# Refining a minibinder against SixA

The starting design is a 72-residue, three-helix minibinder set against SixA, a putative phosphohistidine phosphatase from Alphaproteobacteria. All structures and binding changes here are computational predictions, not experimental observations.

Target sequence: MSRTLILIRHAKSDWGDAGLADHERPLNDRGRRSAPRIGHWLAEGGYHPDMAMVSSARRTQDTWDRIARELTDAPAPILSHGLYNAAPADLLTAIRSVEGVGTLAIVAHNPGIGSLAWSLCDSPPQHPKFGLYPTGATLVLRFRGKDWRDTAPGRGEVVAFVTPRDLPGRG

Starting binder: QRFAELSDERRELIRELYREVRREWAGGRGRPPEFDEDDEEDEEQLLKYIEKRLPPNASREELRKAIEKFLS

Predicted structure:
């Protein structure tokens, strides 16, 4: 048996309102268009999350909401403030706490999620944007076994990696 | 569409810091990625973000913290 981990950086966010706290920043127009395209890509690839753990920030929630609309039977997000701007170790701890699901999605922020993505791969994808992990970047990893507690650096097989720029209809 | 209050020197400092943070966040994962159109657009949005949130004489440290937030 295997486990599938999907690491998603939120889609592009808006910077227009200096009065908003960072936690409350929404997606911008480009982010609102690209998030559904990421969802469509996940659906076409057969990458259907059983559970989604999502940072409590508005931009990560908006990203998951728009991705989820493109998926059949998408899970309601488990919102966690502990994932908001979380370091890679905190993201990994959250992943290791999961039980009873085969496919887990995480929606979070850089630099933590990009650094974790890099560390988990047994061999990093050759994609030129992987090191930057831009907004909307989505990595699909496969791990051997059923136990999320065994998730560790260097053990993830890369199944796919995409950015919104790779997808049709991206502006 | 330039903010007239930012000097050419300040804009260049902000761009340099932006690229520095991006290289650091990419870690030691090889050479920094090549420039693309998304990076140019992000630099322009960063300049607008800084103009709205920091005084024109903000320190290098203050600029760097703002850039890190912008990229998170």
């Amino acid at each position: 048996m295997s486990r599938t981990l999907i690491l998603i950086r939120h889609a592009k966010s808006d910077w227009g309102d200096a009065g908003l706290a960072d936690h409350e920043r929404p997606l911008n127009d480009r982010g609102r268009r690209s998030a559904p395209r990421i969802g469509h890509w996940l659906a076409e690839g057969g990458y259907h999350p059983d559970m989604a753990m999502v940072s409590s920030a508005r931009r990560t929630q908006d990203t998951w909401d728009r991705i989820a609309r493109e998926l059949t039977d998408a899970p309601a997000p488990i919102l966690s403030h502990g994932l908001y701007n979380a370091a890679p170790a905190d993201l990994l701890t959250a992943i290791r706490s999961v039980e009873g699901v085969g496919t887990l999605a995480i929606v979070a922020h850089n630099p933590g999620i990009g650094s974790l993505a890099w560390s988990l791969c047994d061999s990093p994808p050759q994609h030129p944007k992987f090191g930057l992990y831009p907004t909307g970047a989505t990595l699909v990893l496969r791990f051997r076994g059923k136990d999320w507690r065994d998730t560790a650096p260097g053990r993830g097989e890369v199944v796919a990696f995409v950015t919104p720029r790779d997808l049709p209809g991206r502006g | 569409q330039r903010f007239a209050e930012l000097s050419d020197e300040r804009r260049e400092l902000i761009r340099e810091l932006y690229r520095e943070v991006r290289r650091e966040w990419a870690g030691g994962r090889g050479r920094p990625p090549e420039f693309d159109e998304d990076d140019e657009e992000d630099e322009e949005q960063l300049l607008k973000y800084i103009e709205k949130r920091l005084p024109p004489n903000a320190s290098r440290e203050e600029l760097r913290k703002a850039i890190e937030k912008f990229l998170s």

Residues belong to the binder unless labelled as the target's. On helix 1, R22 rests on target L132 and W25 on target N110 and P111, while R29 in the next loop lies against target W118. An acidic stretch from D36 to D42 forms salt bridges with target K12, R30, K129, R165 and R170. Y49 and F70 meet target W15, and the C-terminal backbone hydrogen-bonds to target R9 and N110.

Each variant is made from the best design so far, the parent sequence.

## Variant 1

With D38E, D39Q and S72Q, the design is predicted to bind better and becomes the parent sequence. Terminal S72 offers a backbone hydrogen bond to target N110; Q72 instead bonds to target H10 through its backbone and reaches target N85 with its longer side chain. That may outweigh the salt bridges lost at position 38. Q39 makes no lasting contact.

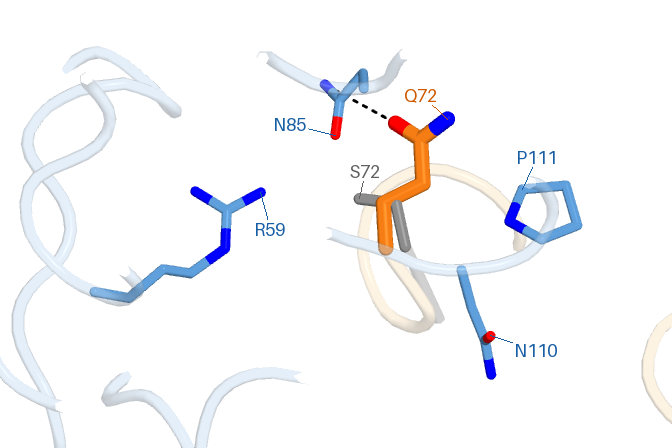
S72Q beside target R59, N85, N110 and P111, with the old side chain gray, the new one orange and target residues blue. These views use one predicted model apiece and draw its polar contacts as dashes; a bond that most other predictions lack is treated as absent in the text.

## Variant 2

D36I, F70R and Q72R are expected to reduce affinity. R72 still lies against target N85 but loses the hydrogen bond, and R70 puts a charge where an aromatic ring met target W15. Either could hurt, while I36 gives up only glancing contacts.

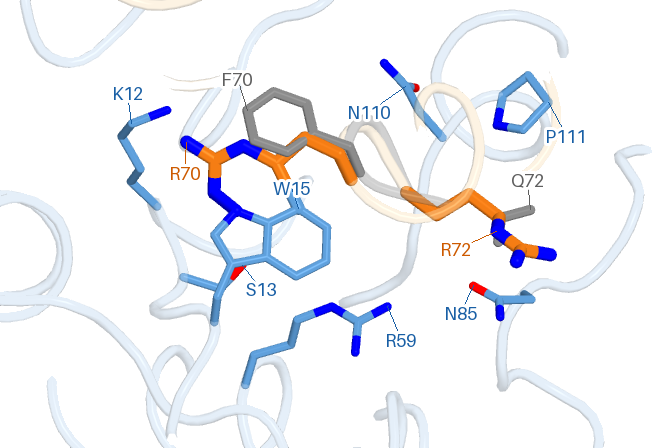
Q72R and F70R, with target W15, N85 and N110.

## Variant 3

The variant carrying Y18F, R22L, G30V and Q45E is predicted to bind better, and these mutations carry forward. On helix 2, Q45 only grazes target K12, whereas E45 forms a salt bridge with it and leans on target W15, a plausible source of the gain. D36 and D42 also pick up bridges to target R165 and R30, respectively. L22 still covers target L132; F18 and V30 have no stable partner.

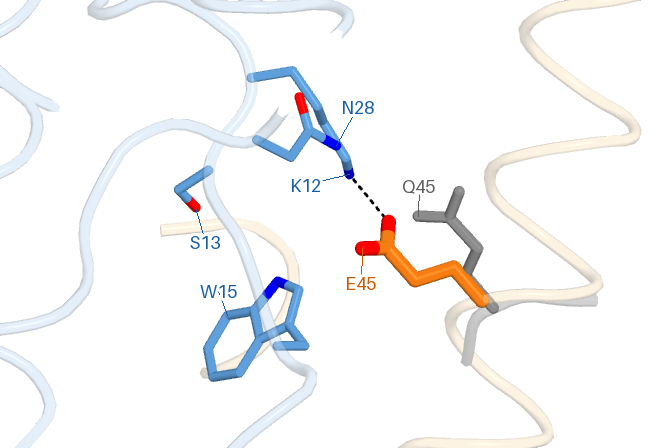
Q45E among target K12, S13, W15 and N28.

## Variant 4

Combining R29I, E45F and Q72L is expected to reduce affinity sharply. No reliable binding mode emerges, so the new contacts are unknown. Hydrophobic side chains could not, however, reproduce the E45 salt bridge or the Q72 side-chain hydrogen bond.

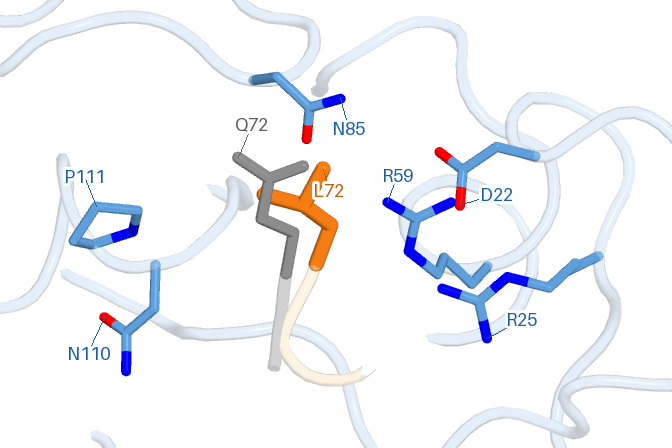
Q72L, with target R59, N85 and N110.

## Variant 5

W25L, D42N and F70A give a variant predicted to bind much worse. Neutral N42 holds target K12 and R30 by hydrogen bonds in place of salt bridges, probably a weaker arrangement. L25 loses target N110, and A70 offers target W15 only a methyl group.

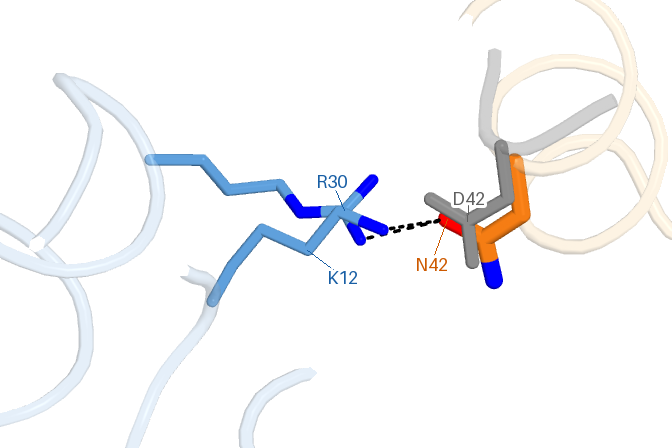
D42N near target K12 and R30.

## Variant 6

Together, D36F, E38Y and E45Q are expected to reduce affinity greatly. Each removes a negative charge facing the target's basic patch, the likely problem. F36 loses target K129 and R165, Y38 moves from target R30 to K129, and Q45 keeps just a hydrogen bond to target K12.

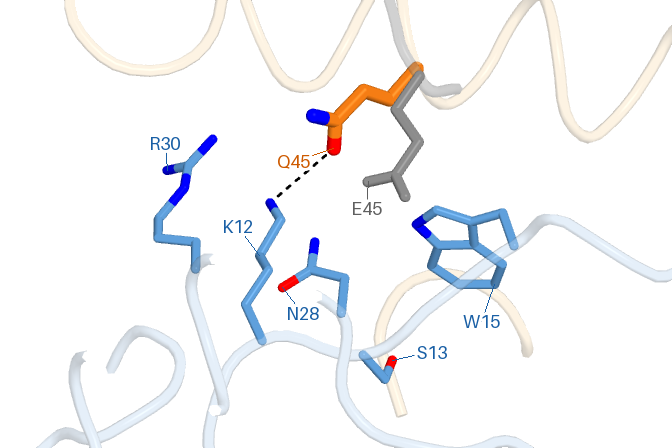
E45Q, with target K12, W15 and R30.

## Variant 7

After D36N, E41H and Q72I, the design is predicted to bind far worse. It cannot be placed confidently on the target. Removing the carboxylates that pair with target K129, R165 and R30, along with the amide that bonds to target N85, may leave too little to orient it.

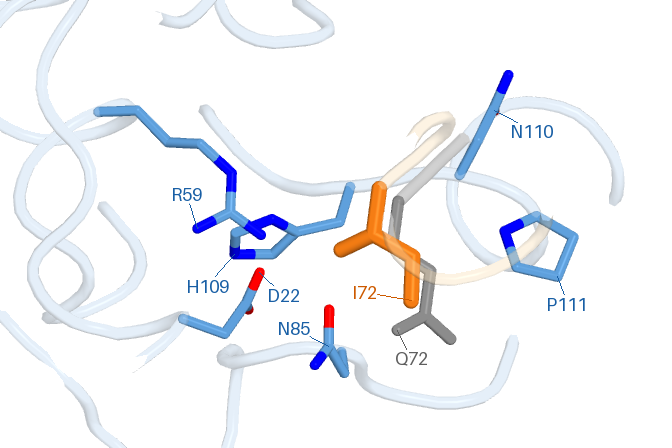
Q72I, with target N85, H109 and N110.

## Variant 8

E37L, Y49K, R53K and F70S are expected to reduce affinity substantially. K49, K53 and S70 all touch target W15, but the binder shifts, separating E45 from that ring and breaking the bridge from D36 to target R165. L37 has no partner. Reshaping so much around the tryptophan may unsettle the fit.

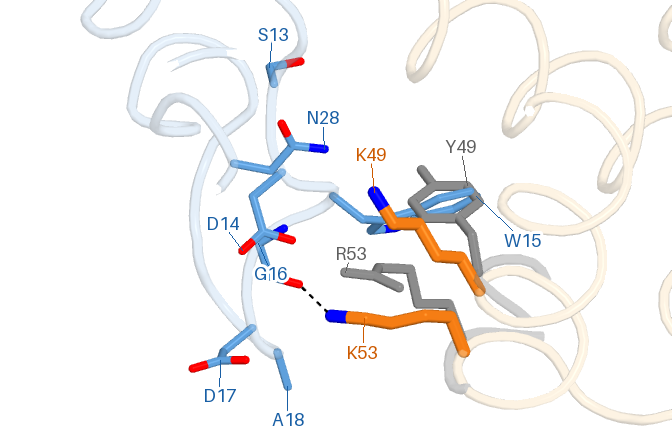
R53K and Y49K by target residues S13 to A18, with the old binder superposed on the new pose.

## Variant 9

A variant with W25V, E38Q and Q72Y is predicted to bind much worse. Y72 lies on target N110 and P111, abandoning the hydrogen bonds to target H10 and N85, while V25 nearly leaves the interface. Q38 stays against target R30, but D42 loses target K12, so the damage may be spread across the interface.

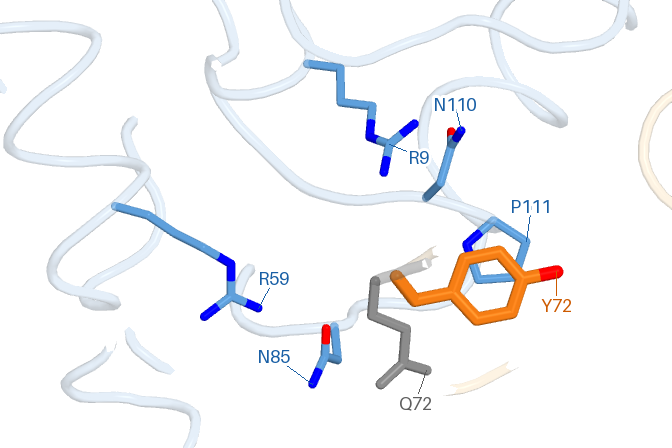
Q72Y among target N85, N110 and P111.

## Variant 10

Introducing A26K, R31Q and D36G is expected to reduce affinity steeply. With no trustworthy pose, the cause is uncertain. G36 cannot make salt bridges and may loosen its loop, and lysine may be too large where A26 meets target G131. R31 only brushes target P128 to begin with.

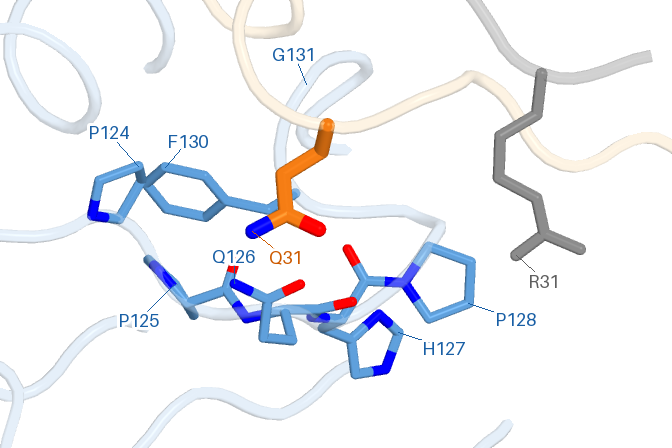
R31Q near target H127, P128 and G131, with the variant superposed on the earlier pose.

## Variant 11

With D42N, E45K, R53K and F70M, the design is predicted to bind far worse. K45 trades attraction to target K12 for likely repulsion near target R30, and N42 loses its salt bridges too. K53 drops the hydrogen bond to the backbone of target W15, although M70 stays in contact with that residue.

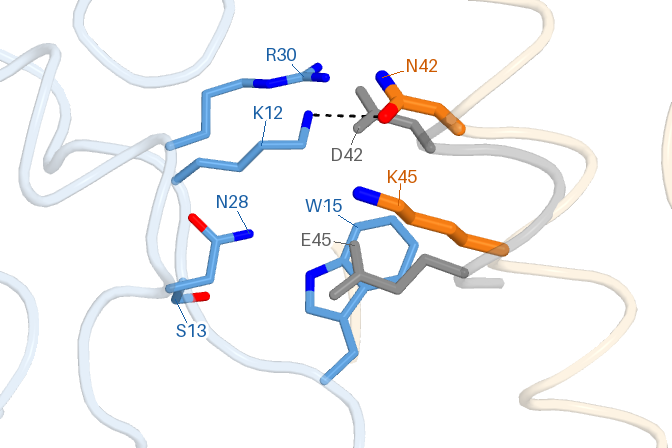
E45K and D42N, with target K12, W15 and R30.

## Variant 12

R29G, E38R and Y49I are expected to reduce affinity greatly. G29 has no side chain to lay on target W118, and R38 leaves target R30, as like charges might. I49 still reaches target W15, but E45 no longer does.

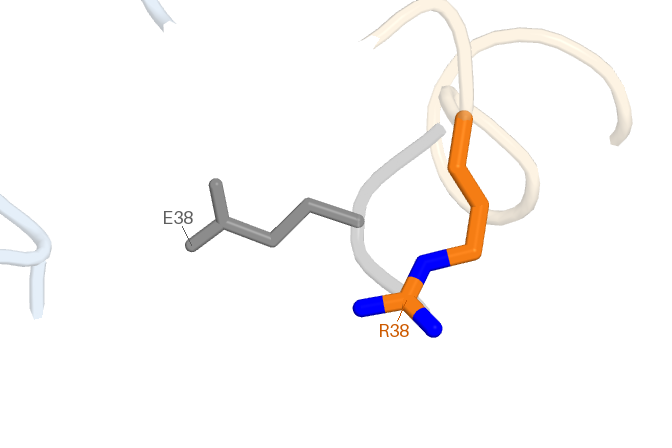
E38R, with the old binder superposed on the new pose and no target residue near enough to draw.

## Variant 13

The combination of E38Q, D42M and F70M is predicted to bind much worse. Q38 moves to target R165 and M70 remains on target W15, but M42 disengages entirely. Losing its salt bridges to target K12 and R30 is the clearest suspect, though the missing phenyl ring at position 70 may also count.

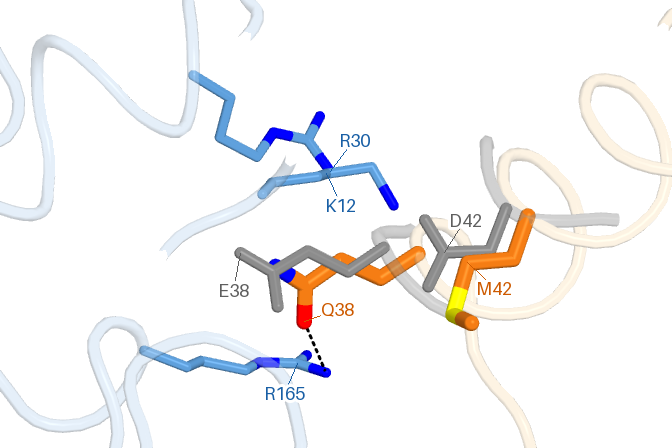
E38Q and D42M, with target K12, R30 and R165.

## Variant 14

Making R29I, E45W, Y49W and K69R is expected to reduce affinity sharply. I29 and W49 keep their partners, but W45 holds neither target K12 nor target W15, and R69 only skims target D22. Bulk appears to be a poor substitute for the charge at position 45.

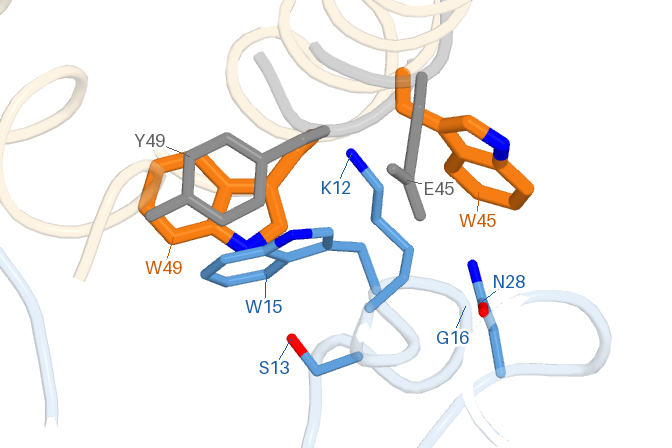
E45W and Y49W, with target K12, W15 and G16.

## Variant 15

Y49A, S59T and E68I are expected to enhance affinity, and all join the parent sequence. A49 still touches target W15, and R53 now settles against it too, perhaps using room the tyrosine vacates. T59 and I68 make no regular contact with the target, so any contribution from them is probably indirect.

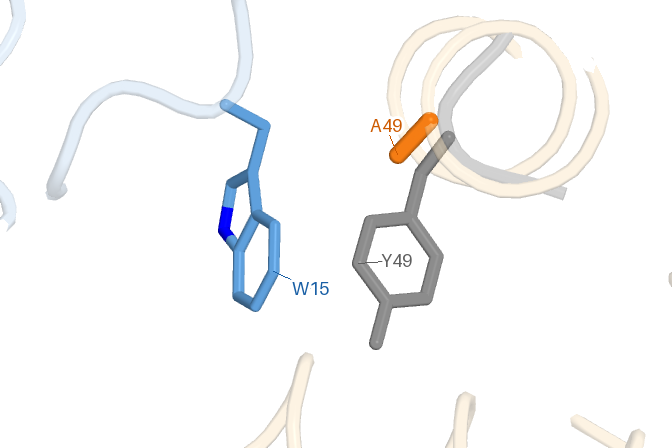
Y49A beside target W15.

## Variant 16

With W25Q, P32V and E43F, the design is predicted to bind better, and the mutations are kept. V32 adds a hydrophobic contact with target L132 that P32 lacks, which may explain the gain. Q25 retains target P111 but not target N110, and F43 stays off the interface. Q72 recovers its hydrogen bond to target N85 while giving up backbone bonds to target R59 and H109.

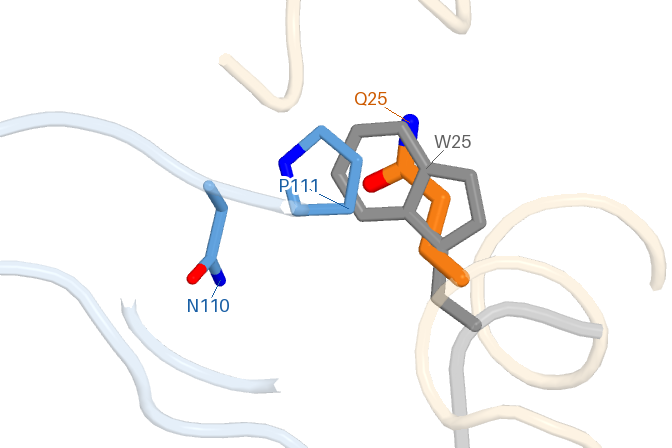
W25Q beside target N110 and P111.

## What SixA wants from a binder

Variant 16 is the best design overall, with a confidently modelled interface, and is predicted to bind far better than the start.

Final sequence: QRFAELSDERRELIRELFREVLREQAGGRVRVPEFDEEQEEDFEELLKAIEKRLPPNATREELRKAIIKFLQ

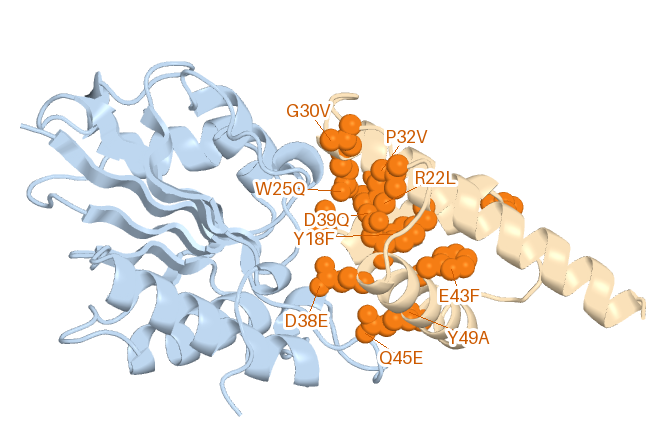
The final complex, with the target pale blue, the binder pale orange and side chains that differ from the start as orange spheres.

No mutation is tested alone, so individual preferences are inferences. Most clearly, the predictions favor acidic side chains along the target's basic patch: D36 for target K129 and R165, then E38, E41 and D42 for target R30, and E45 for target K12.

Around target W15 they favor aromatic F70, long R53 and small A49, with K52 and R53 hydrogen-bonding to that target loop's backbone. Aliphatic L22, V30 and V32 suit target L132, while R29 covers target W118. At the C-terminus, glutamine is favored for bonding to target N85, supported by backbone hydrogen bonds from L71 and Q72.

The predictions argue against neutralizing D36, E41, D42 or E45, adding positive charge to that stretch, replacing F70, or putting a hydrophobic residue at position 72. Large aromatic rings at positions 25 and 49, by contrast, appear dispensable.